This site on 7,8-dihydroneopterin aldolase from Bacteroidales poses a mixed chemical problem. Nonpolar side chains on a helix, a loop and neighbouring strands lie among charged residues and exposed backbone, so a binder must cover greasy surface while giving buried polar groups a partner. The structures and outcomes described here are computed rather than measured, and real binding may differ.

Target sequence: MKTIEIALSDLHFHARHGVFKQENIVGNEFIVALNVRIPFTDGIDDDDLDATISYADLYDIIADEMKRPRKLLETVANDICLRICGKWPQILSGEITICKSTPPIPGITGSASVRLFF

Starting nanobody, numbered sequentially along its chain: QVQLVESGGGLVQAGGSLRLSCAASESISSFLKIGWFRQAPGPEREFVATILMIGGSTYYRNSVKGRFTISRDNAKNTVYLQMNNMKPEDTAVYYCAARRISFGSEREQTLYWGQGTQVTVSS

Co-folded model of the target and the binder:
Amino acid sequence: MKTIEIALSDLHFHARHGVFKQENIVGNEFIVALNVRIPFTDGIDDDDLDATISYADLYDIIADEMKRPRKLLETVANDICLRICGKWPQILSGEITICKSTPPIPGITGSASVRLFF
Amino acid sequence: QVQLVESGGGLVQAGGSLRLSCAASESISSFLKIGWFRQAPGPEREFVATILMIGGSTYYRNSVKGRFTISRDNAKNTVYLQMNNMKPEDTAVYYCAARRISFGSEREQTLYWGQGTQVTVSS
């Protein structure tokens, strides 16, 4: 089956997700990536905007969910998944990655991330 | 082990109707979505229809829109494809597919397929 992937990469947000109170006050830097796969249809051959998904609309959903603090990154990823799948039932599959750039773990020099496959 | 069993395939005259059933071995509400794909002679399996388990939103391939209807019965753990006004180009093996969410690795099975059911439309 012929498919199209629409992807948003390296989306930077300042947000207040986390289980620690200081995270909820000061915030952290997050990097988000999303890809979705849809069927290739006759509308794409005809340059029809309705045959695809606007990456601007995908971004708006992500940005909105990043503004609402949650304890778990899994919750953020799941909420994004449910909203985009509800708006575009034609999505066959996708992947969301949410990365906390500087997790508040003593001694850590790397990042922490959650990855949801749908 | 998730199992999907299709039934309702067969031979039908052009302009006729068939209803396919996809029975799941567990609650269909545990999936993100369930849909139908078909394969005519050739390498490509094409999308036909899908239904989201939350909210019940549906989407159809343009060539079947208005003729085919996907639906579900949660109590019977079954998804249906009602195929009306059938045409010879609808002749294919029809497959049920179910998608689940995974927070694990790519190795976790998130896509499940049935064995397929033959649909033949004669002129």
């Amino acid at each position: 089956m012929k498919t199209i992937e629409i992807a948003l990469s390296d989306l930077h947000f300042h947000a207040r997700h986390g289980v620690f109170k200081q995270e909820n006050i000061v915030g952290n830097e997050f990097i988000v990536a999303l890809n979705v796969r849809i069927p290739f249809t006759d509308g794409i051959d005809d340059d029809d905007l309705d045959a695809t998904i606007s990456y601007a609309d995908l971004y708006d959903i992500i940005a909105d969910e990043m503004k609402r603090p949650r304890k778990l990154l899994e919750t953020v990823a799941n909420d994004i998944c449910l909203r985009i799948c509800g708006k575009w039932p034609q999505i066959l599959s996708g992947e969301i990655t949410i990365c906390k750039s500087t997790p508040p773990i003593p001694g850590i020099t790397g990042s922490a991330s959650v990855r949801l496959f749908f | 082990q998730v199992q999907l069993v299709e039934s309702g395939g067969g031979l039908v005259q052009a302009g006729g109707s068939l209803r396919l059933s996809c029975a799941a071995s567990e609650s269909i509400s545990s999936f993100l979505k369930i849909g139908w794909f078909r394969q005519a002679p050739g390498p490509e399996r094409e999308f036909v229809a899908t239904i989201l388990m939350i909210g019940g939103s549906t989407y159809y391939r343009n060539s079947v829109k208005g003729r085919f209807t996907i639906s579900r019965d949660n109590a019977k753990n079954t998804v249906y494809l009602q195929m009306n006004n059938m045409k010879p180009e609808d002749t294919a093996v029809y497959y049920c597919a179910a998608r689940r969410i995974s927070f694990g690795s790519e190795r976790e099975q998130t896509l499940y397929w049935g064995q397929g059911t033959q649909v033949t439309v004669s002129s």

At the start, the binder's CDR2 lies against target L82, C85, P89 and Q90, while CDR3 follows the strand carrying target L116 and F117. CDR1 and the framework add further contacts. Each variant is made from, and compared with, the incumbent, meaning the best design so far.

## Variant 1

Q: What happens with Y59F in CDR2 and I101F in CDR3?

A: The pair is predicted to be harmful. In the incumbent, binder Y59 rests on target P89 and Q90, and binder I101 on target C81 and L116. The variant cannot be placed reliably, so either the missing hydroxyl or the added bulk could be responsible.

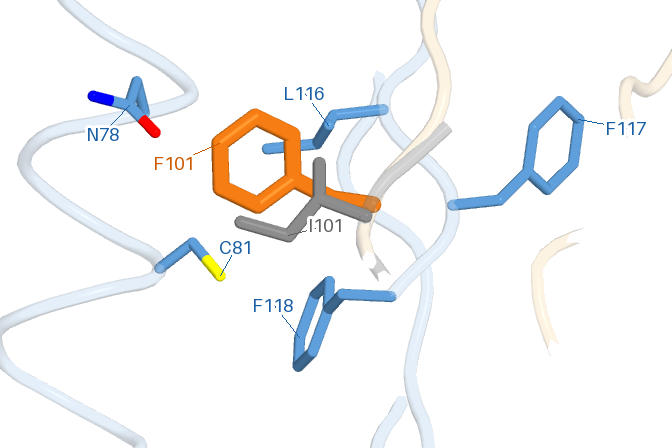
I101F is shown with the old side chain gray, the new one orange, and target residues including C81 and L116 blue. Throughout, dashed lines are the polar contacts of just the one model drawn; the text follows the consensus of the predictions, so the two can differ.

## Variant 2

Q: How do T50W in CDR2 and G104T in CDR3 fare?

A: They are predicted to be harmless but bring no gain, so the incumbent stays. Binder T50 only grazes target P89, whereas tryptophan reaches target L92. Binder position 104 stays in marginal contact with target F117. A new nonpolar contact need not improve a design.

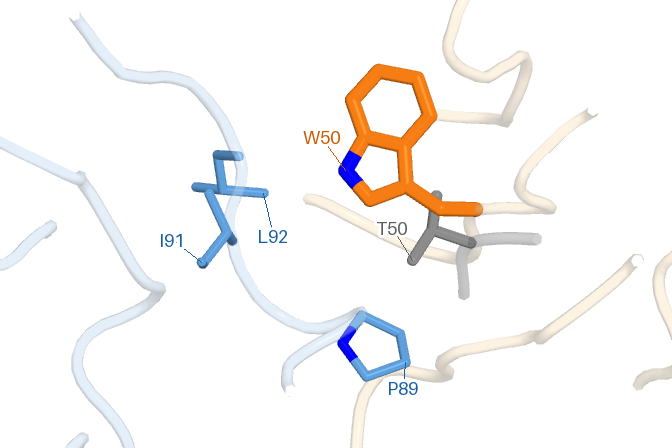
T50W is shown beside target P89, I91 and L92.

## Variant 3

Q: What follows from Y59L in CDR2 and F103T in CDR3?

A: This variant underperforms in silico. It removes the binder's Y59 ring from target P89 and Q90, and its F103 ring from target E74 and L116. No dependable pose emerges, perhaps because smaller side chains cover these patches poorly.

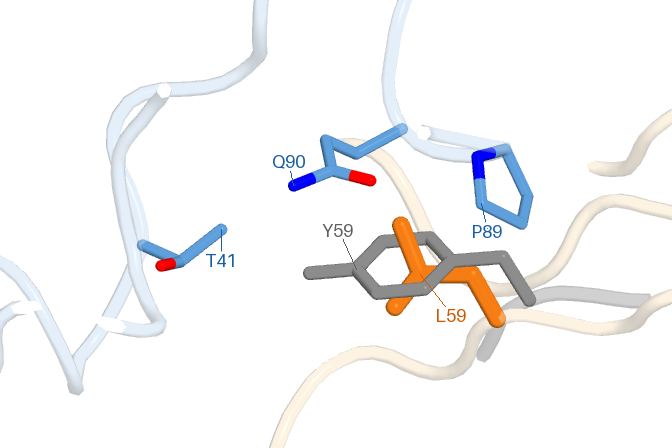
Y59L appears with target T41, P89 and Q90.

## Variant 4

Q: What about L32Y in CDR1 with L52Y in CDR2?

A: Weaker binding is predicted. Binder L32 originally touches target F118, and binder L52 target C85. Tyrosine brings bulk and a hydroxyl that these nonpolar spots may not accommodate, though the new geometry is uncertain.

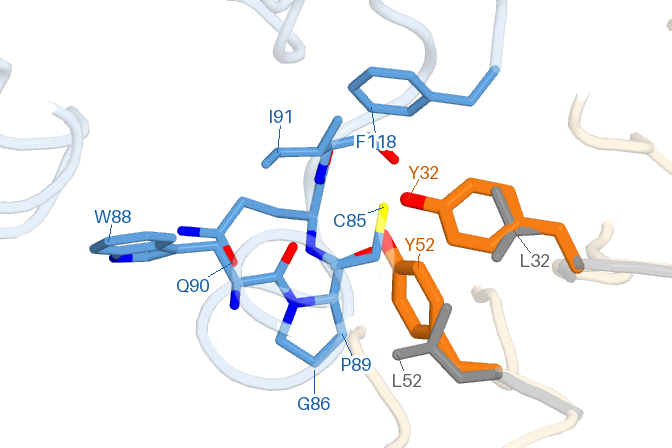
L52Y and L32Y are laid onto the earlier design's pose, near target C85, G86 and F118.

## Variant 5

Q: How does the design respond to L32R in CDR1 and E106D in CDR3?

A: These swaps are predicted to be damaging. Arginine puts a charge where leucine meets target F118, while aspartate shortens a side chain lying on target F117 and keeps its negative charge, previously near target E95. Without a trustworthy pose, the cause stays open.

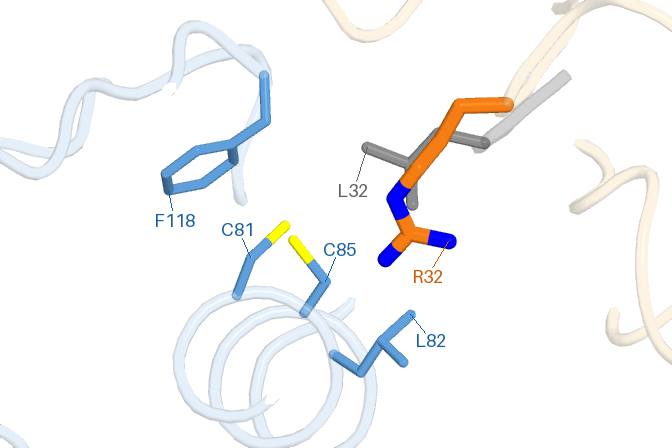
L32R is drawn with target C81, L82, C85 and F118.

## Variant 6

Q: What do L52H and Y59S in CDR2 do alongside G104Q in CDR3?

A: Together they underperform in silico, and their placement is unresolved. The CDR2 swaps probably offer less nonpolar surface to target C85 and P89. Glutamine adds bulk where glycine only brushes target R115 and F117.

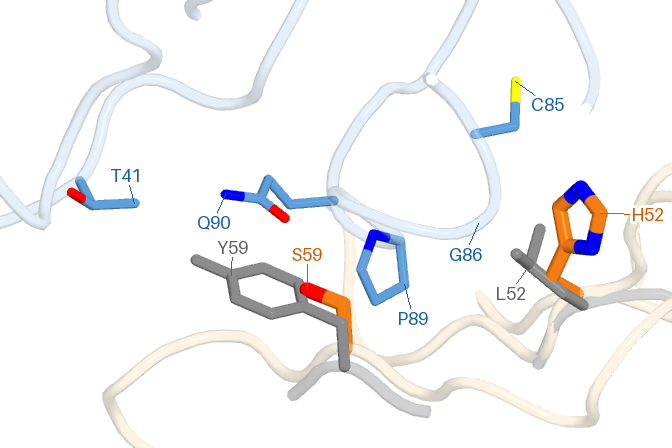
Y59S and L52H appear near target C85, G86, P89 and Q90.

## Variant 7

Q: What comes of L52F in CDR2 with T110V in CDR3?

A: The variant is predicted to bind more tightly and becomes the incumbent. Leucine touches only target C85, but phenylalanine spans target L82, C85 and G86, plausibly because a flat ring fits where glycine leaves the helix open. Binder V110 gains a faint contact with target F117, and binder G104 a backbone hydrogen bond with target R115. Either swap may contribute.

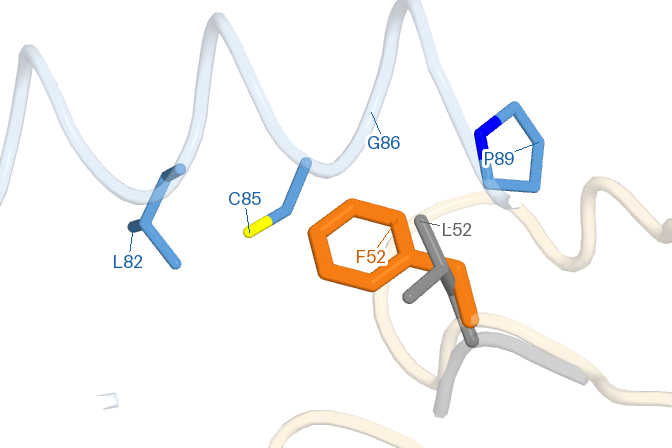
L52F is shown against target L82, C85, G86 and P89.

## Variant 8

Q: What is the effect of S57I in CDR2 and S105A in CDR3?

A: They are predicted to be very harmful, leaving no reliable pose. Binder S57 only skims target G86 and P89, and binder S105 target F117. Both hydroxyls disappear, but such light contacts do not explain so large a loss.

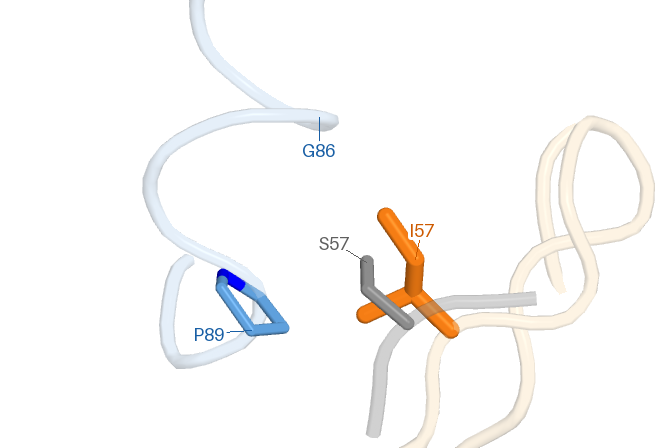
S57I appears beside target G86 and P89.

## Variant 9

Q: Where do G104S and R107E, both in CDR3, lead?

A: This variant outperforms the incumbent by a wide margin in silico, and both swaps carry forward. The contacts do not explain why: binder position 104 loses its backbone hydrogen bond with target R115 and merely grazes target F117, while binder position 107 has no lasting contact before or after. Altered charge or loop shape may matter.

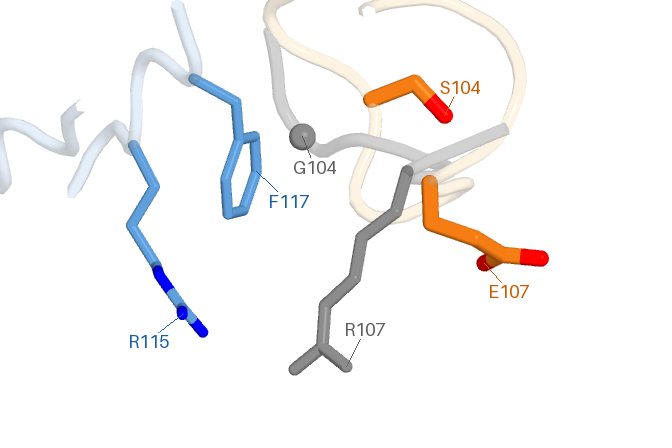
G104S and R107E are drawn with target R115 and F117.

## Variant 10

Q: How do F52T in CDR2 and S102D in CDR3 compare with the incumbent?

A: Much weaker binding is predicted, with no settled pose. Threonine removes the ring covering target C85 and G86. Binder S102 pairs backbone to backbone with target F117, and aspartate could disturb that pairing even though its backbone atoms are the same.

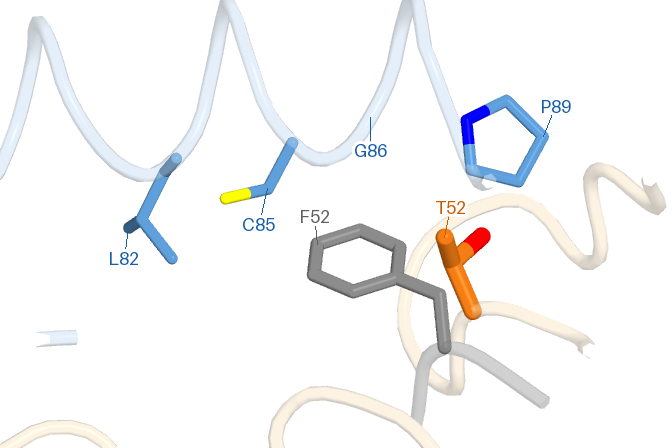
F52T is shown near target L82, C85, G86 and P89.

## Variant 11

Q: What results from F31L in CDR1 and M53L in CDR2?

A: The pair is predicted to be helpful and is kept. Neither position contacts the target steadily, before or after. However, binder S57 gains a hydrogen bond to the backbone of target G86, suggesting an indirect effect on how the loops sit.

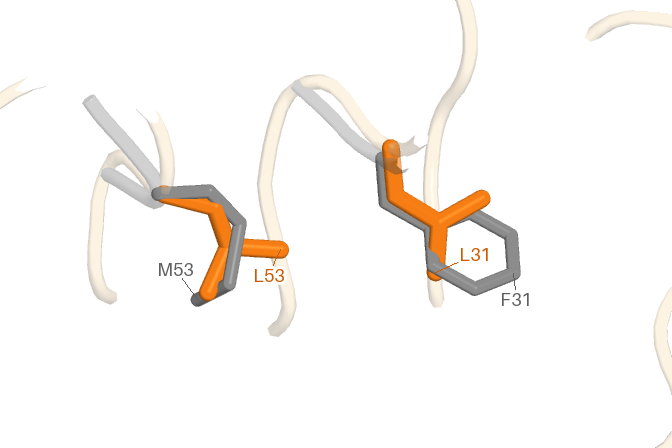
F31L and M53L are shown with no target residue close enough to draw.

## Variant 12

Q: What if S57A in CDR2 joins S104G and S105R in CDR3?

A: The combination underperforms in silico. Binder A57 still touches target P89 but loses the hydrogen bond to target G86. Binder R105 trades contact with target F117 for a position near target R115, where like charges probably repel. Binder position 104 remains marginal, and binder V110 loses its contact with target F118.

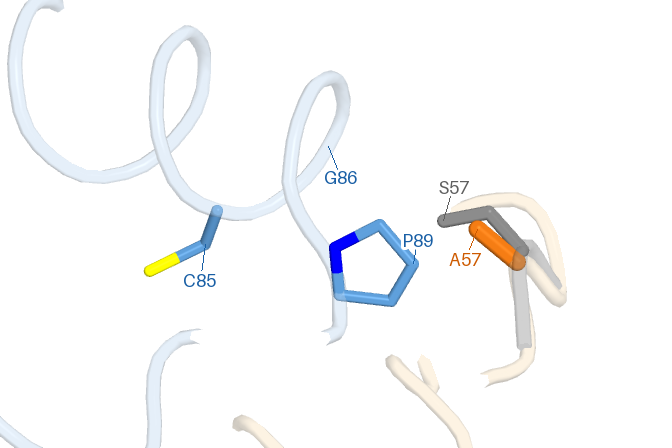
S57A appears with target C85, G86 and P89.

## Variant 13

Q: How do F52I in CDR2 and F103I in CDR3 turn out?

A: They are predicted to be severely damaging. Binder F52 covers target L82, C85 and G86, and binder F103 meets target E74 and L116. Isoleucine is also hydrophobic, so ring shape may matter, although the variant's pose is too uncertain to confirm this.

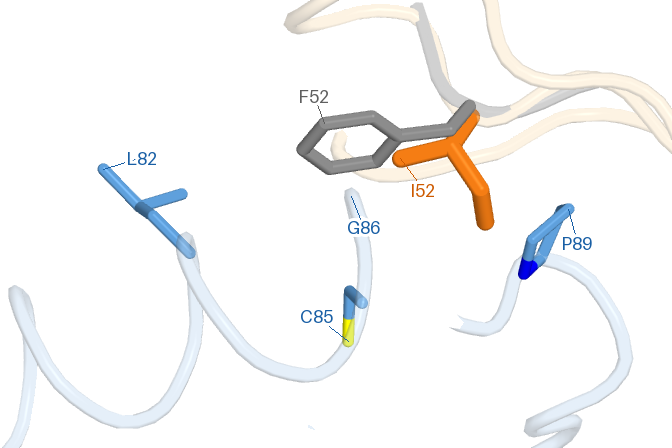
F52I is laid onto the earlier design's pose, beside target L82, C85, G86 and P89.

## Variant 14

Q: What do Y59W in CDR2 and F103L in CDR3 bring?

A: The variant is predicted to bind more weakly. Tryptophan retains target P89 and Q90 and adds target P39 and T41, while leucine keeps target L116 but loses target E74. That loss may outweigh the gain, or tryptophan may itself fit less well.

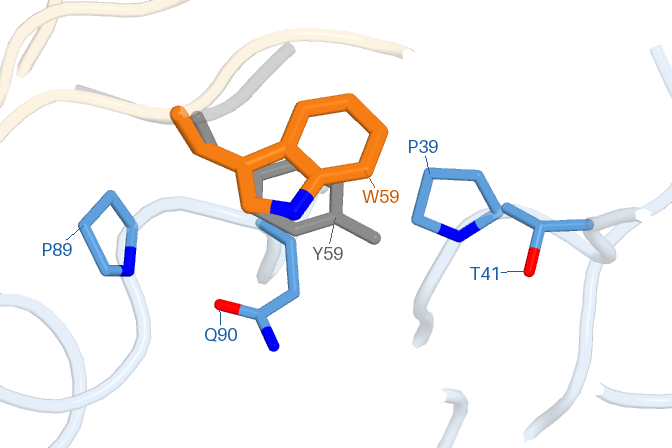
Y59W is drawn among target P39, T41, P89 and Q90.

## Variant 15

Q: What happens with I54A in CDR2 plus S105E and L111G in CDR3?

A: The set is predicted to be advantageous and carries forward. Binder E105 keeps the contact with target F117 and adds a salt bridge to target R115, a plausible but unisolated source of the gain. Binder A54 gives up target L82, and binder position 111 still makes no steady contact. Elsewhere, binder L32, F37 and T50 settle against target C85, L92 and P89 respectively, while binder R99 releases target L92 and S93.

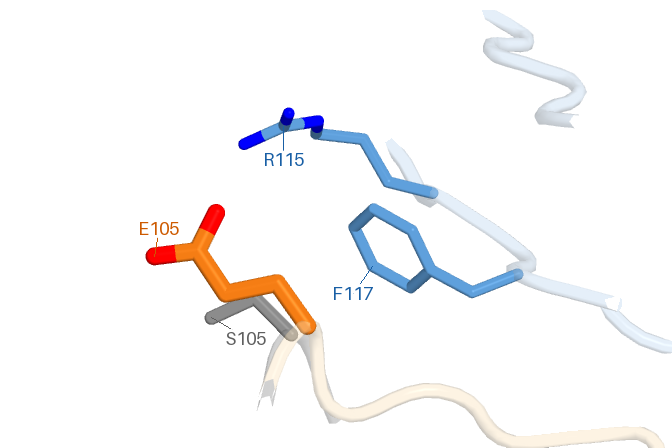
S105E is shown with target R115 and F117.

## What this target wants

The best design carries F31L, L52F, M53L, I54A, G104S, S105E, R107E, T110V and L111G. It far outperforms the start in silico, and its interface is predicted with confidence.

Final sequence: QVQLVESGGGLVQAGGSLRLSCAASESISSLLKIGWFRQAPGPEREFVATIFLAGGSTYYRNSVKGRFTISRDNAKNTVYLQMNNMKPEDTAVYYCAARRISFSEEEEQVGYWGQGTQVTVSS

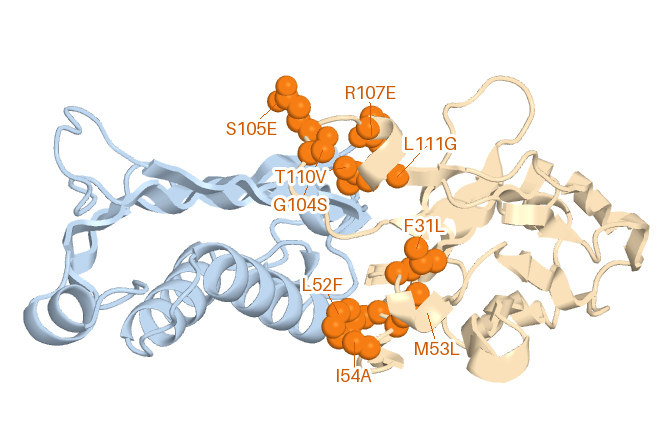
The whole final complex is shown with the target pale blue, the binder pale orange, and side chains that differ from the start as orange spheres.

Because swaps always come in groups, preferences at single positions are inferences. The predictions favor nonpolar cover for the target helix around C81, L82 and C85, supplied by binder L32, F52 and I101. They also favor binder Y59 against target P89 and Q90, and binder F103 against target E74 and L116. Binder V110 covers target F117 and F118, while framework F37 and F47 meet target L92.

Around this packing, the favored design hydrogen bonds to the target's backbone through binder K33, E44, S57, R99 and S102. A small hydroxyl-bearing residue appears to suit binder position 57, and an acid at 105 complements target R115. Binder S104 with E107, and L31 with L53, are also favored despite little direct contact.

On the binder, the predictions lean against polar or branched replacements for F52, other side chains at 59, loss of the ring at 103, added bulk or charge at 32, loss of the hydroxyl at 57, and a positive charge facing target R115.